The chemical problem at this site is how to cover exposed hydrocarbon while also satisfying the charged side chains and backbone groups scattered around it. The surface, a mix of helix, strand and loop, belongs to a ChsH2 rubredoxin-like zinc ribbon domain-containing protein from Flavonifractor, and the sequence may represent just one domain. All structures and binding effects here are model predictions, so experiments could show something different.

The target: MRKMESIVKRFYDELEAGRIMGRKCPKCGSVEFPPRIACTACGHFEMEWIEMSGRGQVTSFIEPSGMTGAQNEVFKPYVMGNVTTEEGAELCAIVRGITPEMADEARKSLPLPVQASIFPRDGFKIVVYDLVKE

The starting minibinder: DKFFDEAFKFLQQIMPQAPNKKIAILIFKIQDLFSVFPKRLTKKEYKKLRKLIAIFIIDFKKGKPSKKLLKKILKELKKFAKKNQ

Structure prediction before any mutation:
Amino acid sequence: MRKMESIVKRFYDELEAGRIMGRKCPKCGSVEFPPRIACTACGHFEMEWIEMSGRGQVTSFIEPSGMTGAQNEVFKPYVMGNVTTEEGAELCAIVRGITPEMADEARKSLPLPVQASIFPRDGFKIVVYDLVKE
Amino acid sequence: DKFFDEAFKFLQQIMPQAPNKKIAILIFKIQDLFSVFPKRLTKKEYKKLRKLIAIFIIDFKKGKPSKKLLKKILKELKKFAKKNQ
Repeated sequence: MRKMESIVKRFYDELEAGRIMGRKCPKCGSVEFPPRIACTACGHFEMEWIEMSGRGQVTSFIEPSGMTGAQNEVFKPYVMGNVTTEEGAELCAIVRGITPEMADEARKSLPLPVQASIFPRDGFKIVVYDLVKE
Repeated sequence: DKFFDEAFKFLQQIMPQAPNKKIAILIFKIQDLFSVFPKRLTKKEYKKLRKLIAIFIIDFKKGKPSKKLLKKILKELKKFAKKNQ
């Protein structure tokens, strides 16, 4: 479990440096993003760090749940989307650029292209996804 | 069974919304432990974790995520994971 501490530390340290990091299983090739201690597909523990391209697709979304008050106003309008990264990882993420008014039409057009952005919060950085505009 | 799946999905939804780094890190670690968490909990262990997570969810929905409660959840998960290694 000490390895878990180093994984989370590196994930956020690399975001400070402008890099979005995941982990890839050398045994089966599955990618974990956010990075994990073990491969969720085959259970292998010796994962390799890789840099994520930031490209992906939102495949479904819901209205944000678990609102934390005014802290999330900076993201609005946003949805909580299921994102499949170019590397094949799946995660739930903030997806900006989908308003409540457009939600029904956007669902008919899924999957939609998204691009990761590194977004500053108070004292750290996070990954958000933006709807790609043509 | 389904309890941990639902808890994991909720934690996935709220981690990107965490208000500060300490909360984000705690949620990150809890999610990582869920991915390796042993399937066999005692009835007592299951009820304890369920209660703690349910209270955290209520507090989070009120906009007041409890760092203390996340630390307690993480401590219990680490204890259960170590016991079953």

At the outset, the binder's first helix places Gln13, Pro16 and Gln17 against target strands bearing Met80, Cys92 and Ile94. Its second helix runs from Lys21 and Ala24, on target Phe124, through Ile25, Phe28, Lys29, Asp32 and Leu33, which meet the target's N-terminal segment and the loop around Arg36. Each variant is built on the best design so far and compared with it.

The first variant combines Gln17→Ser, at the end of the first helix, with Pro19→Gln in the following loop, and the predicted effect is negative. Gln17 hydrogen-bonds to target Asn72, Tyr78 and the Ser65 backbone, and rests against Met80. Serine gives these up for hydrogen bonds to target Gln71, while Gln19 finds no lasting partner. Serine may be too short to fill the space, though losing proline's rigidity could also matter.

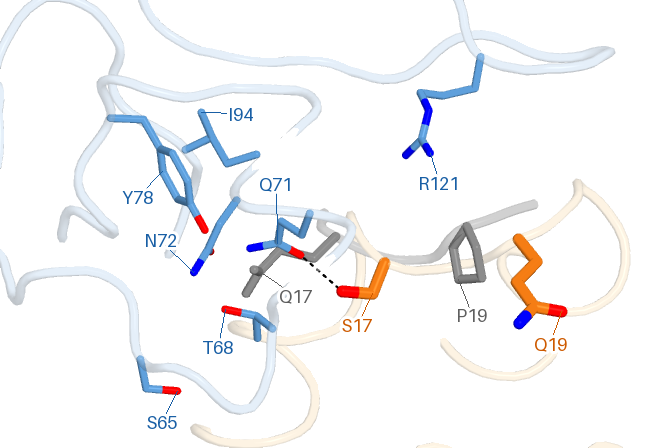
Gln17→Ser and Pro19→Gln near target Gln71, Asn72 and Tyr78, with old side chains in gray, new ones in orange and target residues in blue. Dashes in these pictures mark polar contacts in a single prediction; some don't hold up in repeat predictions, and the text doesn't count them.

Gly63→Trp, in a binder loop, is expected to make little difference. Glycine only grazes target Met67 and Thr68, whereas the indole lies against Thr68 and Gln71. Covering these polar loop residues apparently earns little.

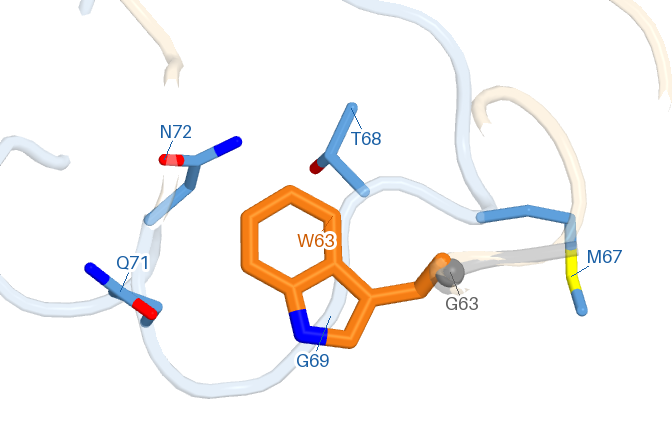
Gly63→Trp beside target Met67, Thr68 and Gln71.

With Gln17→Met, predicted binding is about the same. The glutamine's hydrogen bonds give way to packing against target Phe75, Tyr78 and Ile94, and the backbone of binder Pro16 gains a hydrogen bond to target Arg121. The pocket offers both polar and greasy partners, so a long nonpolar side chain seems a fair trade.

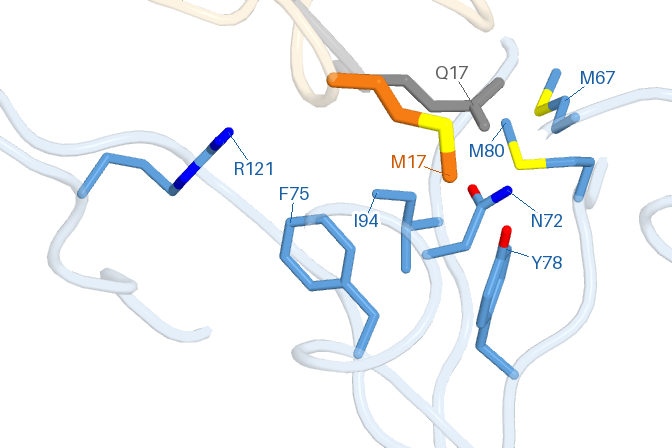
Gln17→Met among target Asn72, Phe75, Tyr78, Met80 and Ile94.

Pairing Gln31→Leu with Leu33→Asn in the second helix also has a neutral predicted effect. Leucine at 31, like glutamine, hardly reaches target Arg36. Asn33 keeps the contact with target Met4 but loses Met1, while binder Met15 settles against target Pro34. Neither position seems sensitive to this swap of polar and nonpolar character.

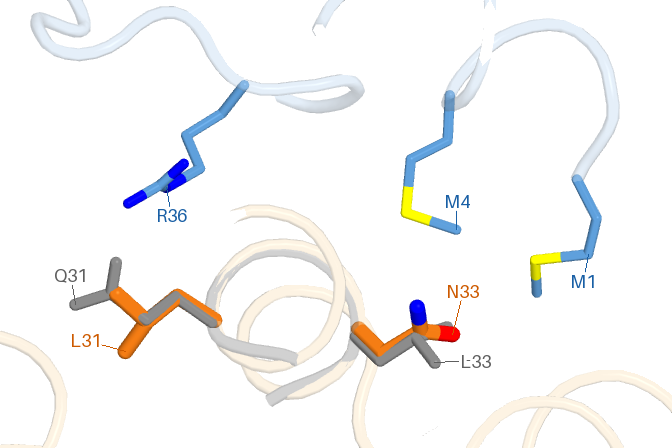
Gln31→Leu and Leu33→Asn with target Met1, Met4 and Arg36.

Pro16→Ile together with Asp32→Trp is expected to hurt badly. In the starting design, Pro16 sits on target Ile94, and Asp32 fits against target Met4, Arg36 and Ile37, hydrogen-bonding to the Ile37 backbone. The variant cannot be placed on the target with confidence, so there are no new contacts to read. An indole could well crowd the aspartate's niche, but either mutation may be responsible.

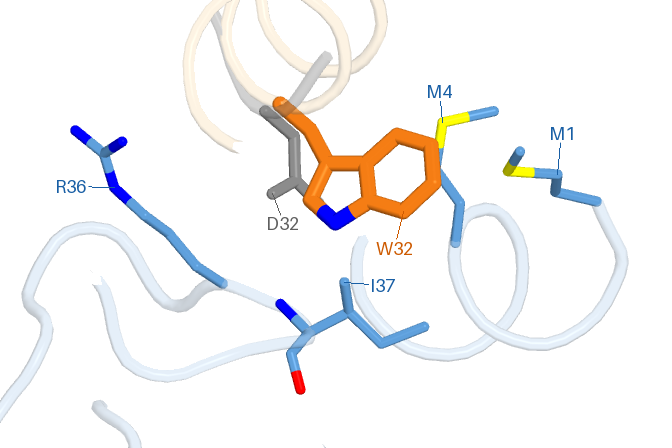
Asp32→Trp with target Met4, Arg36 and Ile37.

Gln12→Lys, in the first helix, leaves the prediction essentially unchanged. Both side chains merely brush target Cys92, so the added charge has no evident partner. Small gains elsewhere, including a hydrogen bond from binder Gln31 to target Arg36, bring no net benefit.

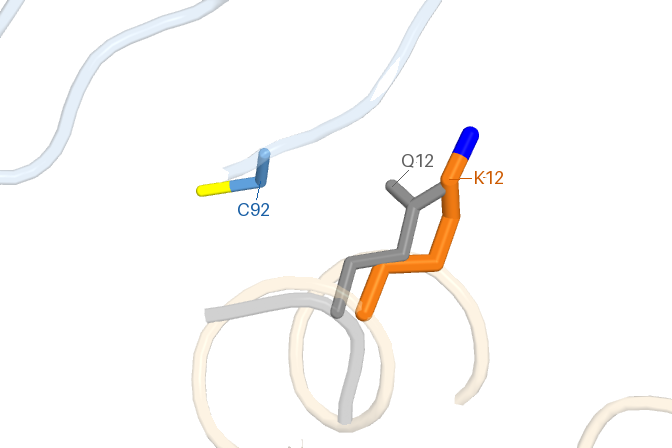
Gln12→Lys near target Cys92.

No appreciable effect is predicted for Phe8→Pro, earlier in the same helix. Neither residue holds a contact with the target, although the salt bridge between binder Lys78 and target Glu5 disappears. Proline usually strains a helix, so this tolerance is no assurance that the binder would fold as well.

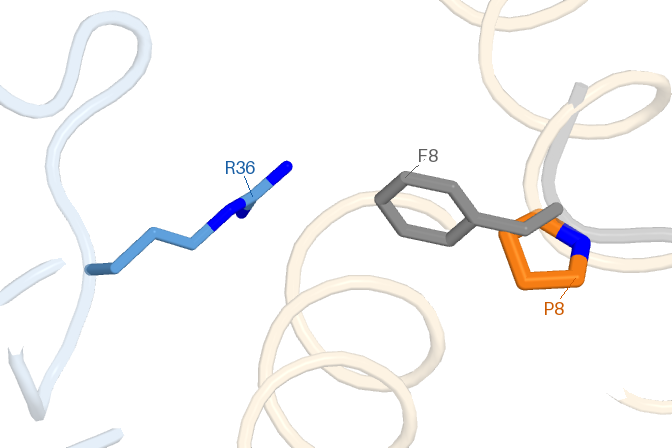
Phe8→Pro with target Arg36.

Leu33→Val is expected neither to help nor to hurt. The shorter side chain withdraws from target Met1 and Met4 at no apparent cost. As with asparagine here, the result suggests that packing on the target's very N-terminus contributes little.

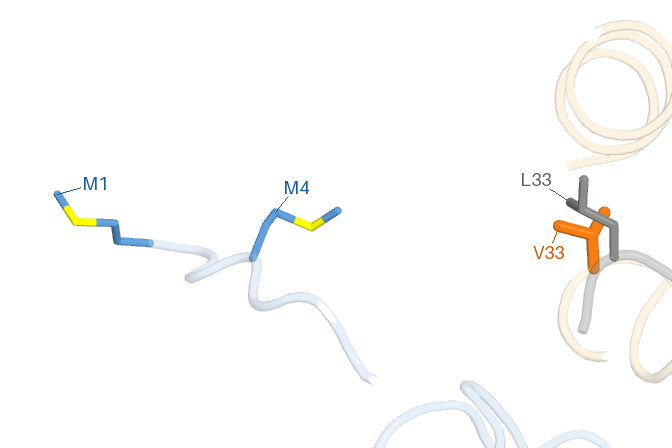
Leu33→Val beside target Met1 and Met4.

For Gln31→Glu with Lys39→Arg, the predicted effect is positive. Where the amide of Gln31 only skims target Arg36, the carboxylate forms a salt bridge with it. Position 39, in a binder loop, stays clear of the target as either residue. The new charge pair is the likelier explanation, and it fits leucine's lack of effect at 31, but the two mutations are not tested separately. Both are carried forward in what is now the best design so far.

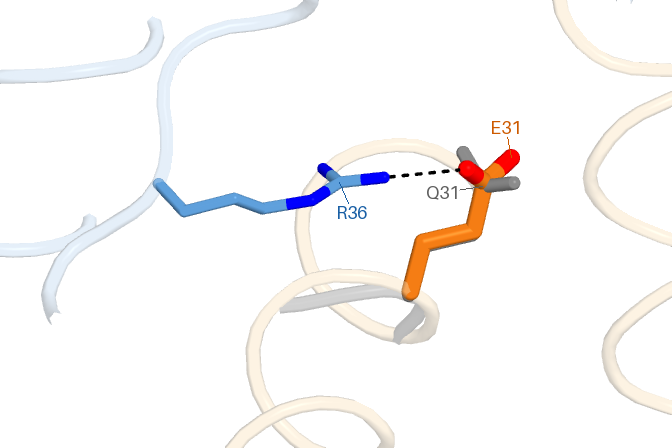
Gln31→Glu with target Arg36.

The combination of Met15→Ile in the first helix and Lys62→Gln in the third has a strongly negative predicted effect. Met15 lightly touches target Tyr12 and Pro34, isoleucine retains only the touch on Tyr12, and neither residue at 62 engages the target. Nearby, hydrogen bonds from binder Gln17 to target Tyr78 and from the binder Ala18 backbone to target Arg121 are lost, though the Pro16 backbone picks up Arg121. A β-branched residue might shift the end of the helix, but the contacts do not really explain so large a drop.

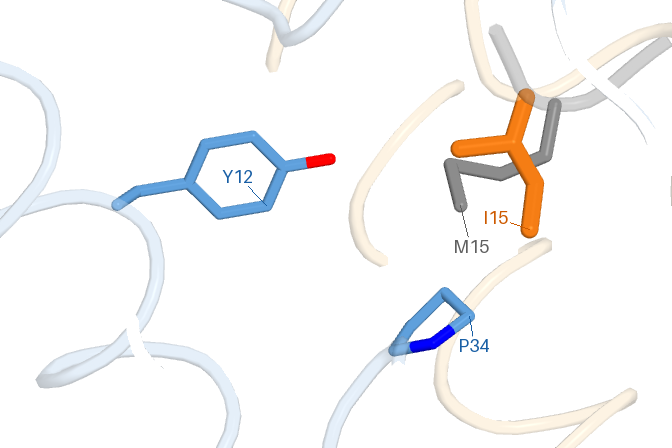
Met15→Ile near target Tyr12 and Pro34.

Introducing Pro16→Asp and Asp32→Gln is expected to hurt. Asp16 leaves target Ile94 for Ile126 and makes a backbone hydrogen bond to Arg121, while binder Gln17 loses its hold on target Tyr78 and Met80. Gln32 stays against target Met4 and Arg36, but its backbone partner switches from Ile37 to Pro35. A charge on the nonpolar strands and a longer, neutral residue beside Arg36 are both plausible liabilities.

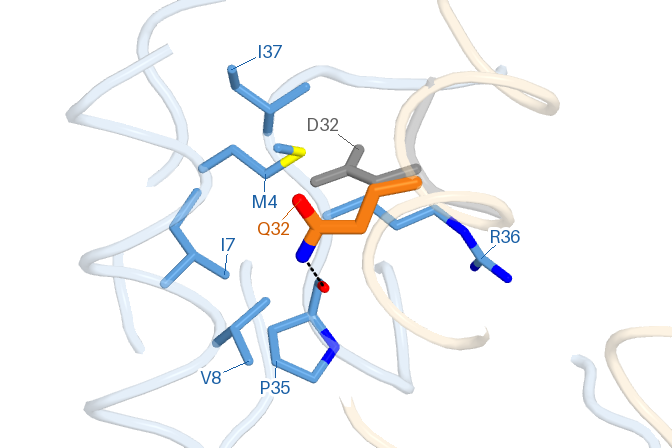
Asp32→Gln among target Met4, Pro35, Arg36 and Ile37.

Gln13→Leu with Gln17→Phe produces no clear change in predicted binding. Leu13 adds target Met80 to the existing contact with Cys92. Phe17 gives up hydrogen bonds to target Asn72 and Tyr78, keeps Met80 and Ile94, and spreads across Met67, Gln71, Phe75 and Tyr78. The extra nonpolar burial may simply offset the lost polar interactions.

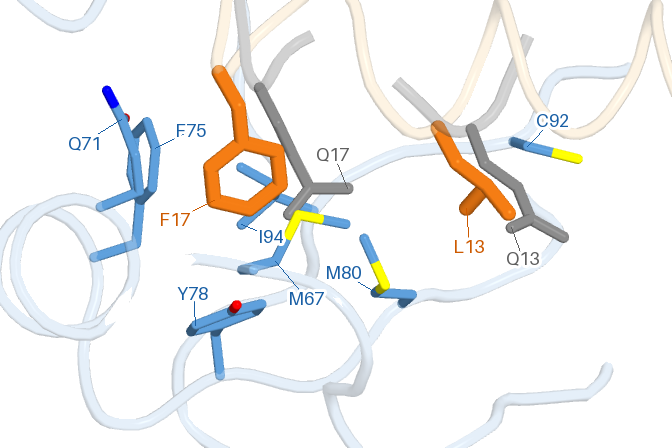
Gln13→Leu and Gln17→Phe with target Phe75, Tyr78, Met80, Cys92 and Ile94.

The predicted effect of Lys29→Arg plus Asp32→Asn is negative. Arg29 still lies against target Met4 and Glu5 but no longer forms the salt bridge to Glu5. Asn32 keeps the hydrogen bond to the target's Ile37 backbone and adds one to Pro35, yet it no longer packs against Ile37 and carries no charge beside Arg36. Both swaps look conservative, but each plausibly weakens the electrostatic match, and their shares cannot be separated.

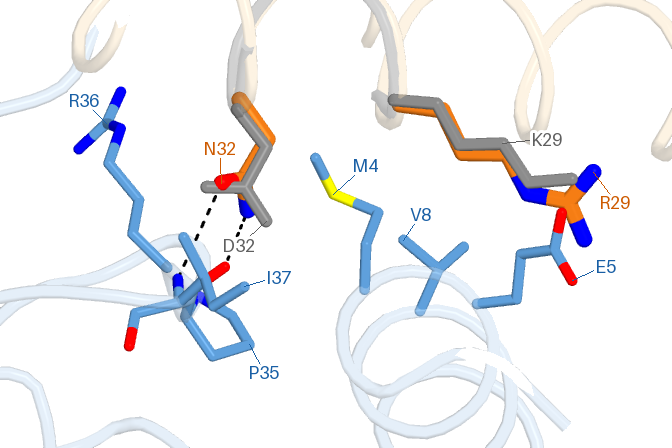
Lys29→Arg and Asp32→Asn with target Met4, Glu5, Pro35, Arg36 and Ile37.

Ile25→Thr, in the second helix, is predicted to be about neutral. Threonine meets target Val8 and Tyr12 just as isoleucine does. A smaller, partly polar side chain with the same β-branching appears sufficient here.

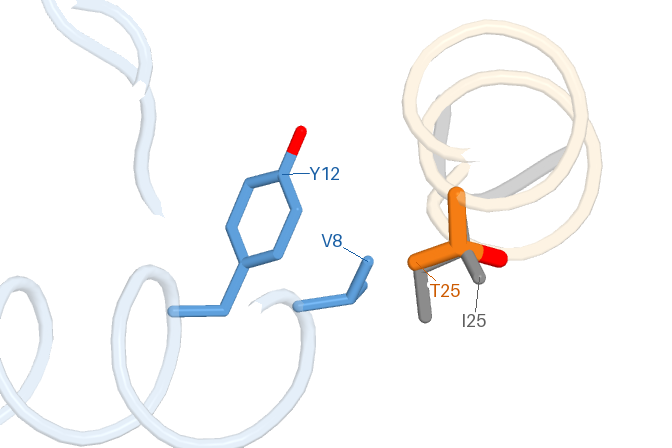
Ile25→Thr against target Val8 and Tyr12.

On its own, Gln17→Phe is expected to leave binding much as it is. The ring again replaces the hydrogen bonds with broad packing on target Met67, Gln71, Phe75 and Tyr78, while retaining Met80 and Ile94. This echoes the methionine result and suggests that Leu13 was hiding neither a gain nor a loss in the earlier pair.

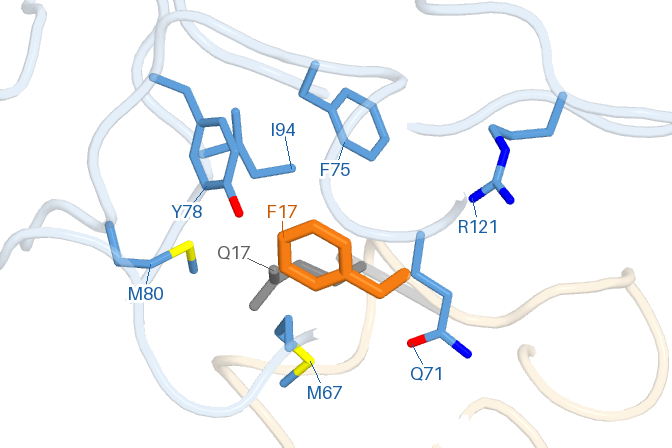
Gln17→Phe among target Met67, Phe75, Tyr78, Met80 and Ile94.

Gln17→Asn, accompanied by Asn20→Thr in the adjacent loop, is expected to hurt considerably. Asn17 still hydrogen-bonds to target Tyr78, and its backbone engages Gln71, but it loses Asn72 and the packing on Met80 and Ile94. Position 20 remains at the fringe of target Phe124. Taken with serine, methionine and phenylalanine, this suggests that reach matters more than polarity at 17, although both short residues come with a second mutation.

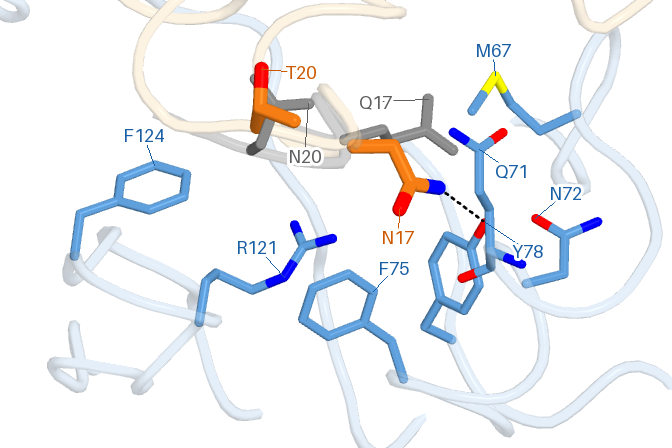
Gln17→Asn and Asn20→Thr with target Gln71, Asn72, Tyr78 and Phe124.

A large negative effect is predicted for Pro16→Ser with Phe28→Leu. Phe28 nestles among target Ile7, Val8, Phe11 and Pro35, whereas leucine keeps Val8 and Phe11 and shifts to Pro34. Ser16 still touches target Ile94 and makes a backbone hydrogen bond to Arg121, but neighboring binder Gln17 loses target Tyr78, Met80 and Ile94. An underfilled pocket at 28, a loosened helix end at 16, or both could account for the decline.

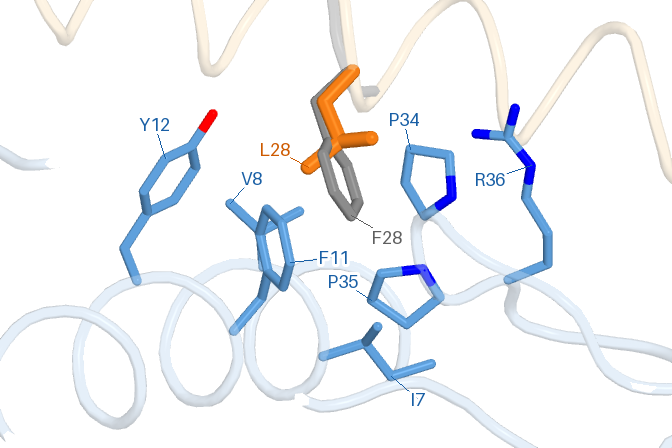
Phe28→Leu among target Ile7, Val8, Phe11, Pro34 and Pro35.

Ala18→Ile, in the loop between the first two helices, is expected to help. The direct contacts do not explain why, since the backbone hydrogen bond to target Arg121 is lost and isoleucine only grazes Arg121 and Phe124. Around it, binder Pro16 gains packing on target Met80 and Gln17 now engages target Asn72 through its backbone, while binder Lys21 and Phe28 lose target Tyr12 and Ile7, respectively. The larger side chain may act indirectly, by reseating the loop and helix end. Ile18 joins Glu31 and Arg39 in the best design so far.

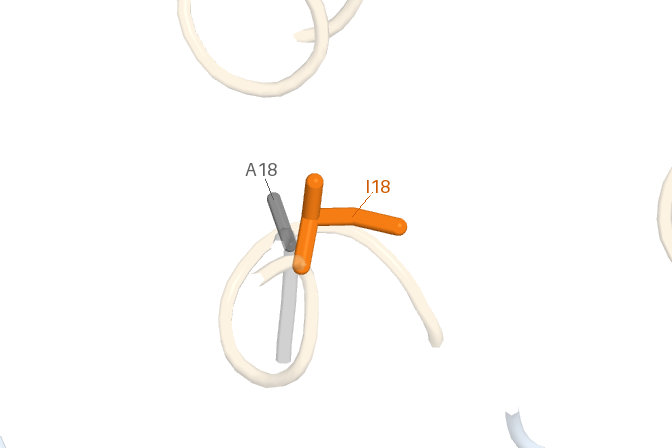
Ala18→Ile, with no target residue close enough to be drawn.

With Phe28→Met and Leu33→Met, the predicted effect is severely negative. Before the change, Phe28 contacts target Val8, Phe11, Pro34 and Pro35, and Leu33 contacts target Met1 and Met4. Afterward, no reliable binding arrangement emerges. Since position 33 tolerates asparagine and valine, suspicion falls on replacing the flat, rigid ring at 28 with a flexible chain, though that mutation is not tested alone.

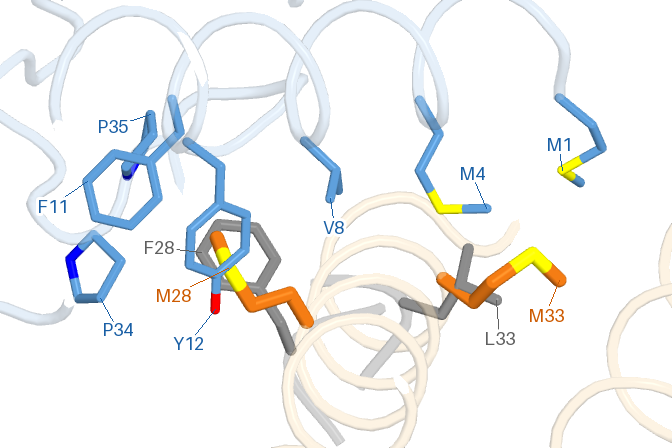
Phe28→Met and Leu33→Met with target Met1, Met4, Val8, Phe11, Pro34 and Pro35.

The best design overall carries Ala18→Ile, Gln31→Glu and Lys39→Arg. It is predicted to be far better than the starting design, and its interface is modelled with confidence.

Its sequence: DKFFDEAFKFLQQIMPQIPNKKIAILIFKIEDLFSVFPRRLTKKEYKKLRKLIAIFIIDFKKGKPSKKLLKKILKELKKFAKKNQ

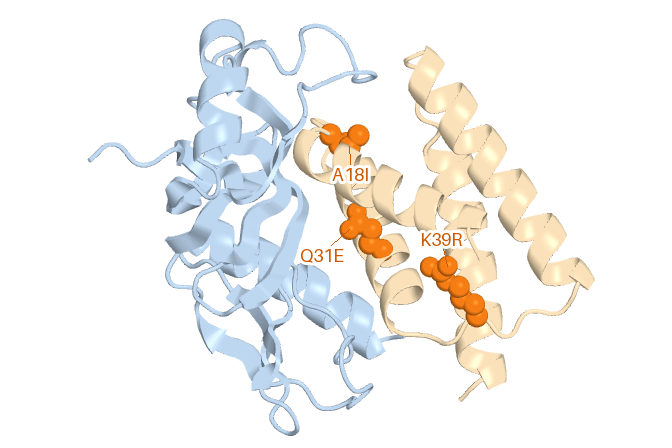
The whole final complex, with the target in pale blue, the binder in pale orange and the side chains that differ from the start as orange spheres.

For this target, the predictions favor a binder that fills two hydrophobic patches and matches the charges beside them. On the second helix, that means phenylalanine at 28 against target Val8, Phe11, Pro34 and Pro35, lysine at 29 for target Glu5, glutamate at 31 for target Arg36, and a compact aspartate at 32 against the target's Ile37 backbone. At the end of the first helix, they favor proline at 16 over target Met80 and Ile94, and a side chain at 17 long enough to reach Ile94 and Tyr78, whether glutamine, methionine or phenylalanine. Isoleucine is preferred to alanine at 18, probably for its influence on its neighbors. Binder positions 12, 13, 25, 33 and 63 accept some variation, and extra nonpolar contact at 13, 17 or 63 brings no predicted gain.

The changes to avoid are shortening residue 17, removing the ring at 28, replacing Pro16 or Asp32, and perhaps altering Met15 or Lys29. These warnings all come from paired mutations, so they are firmer about the combinations than about any single residue.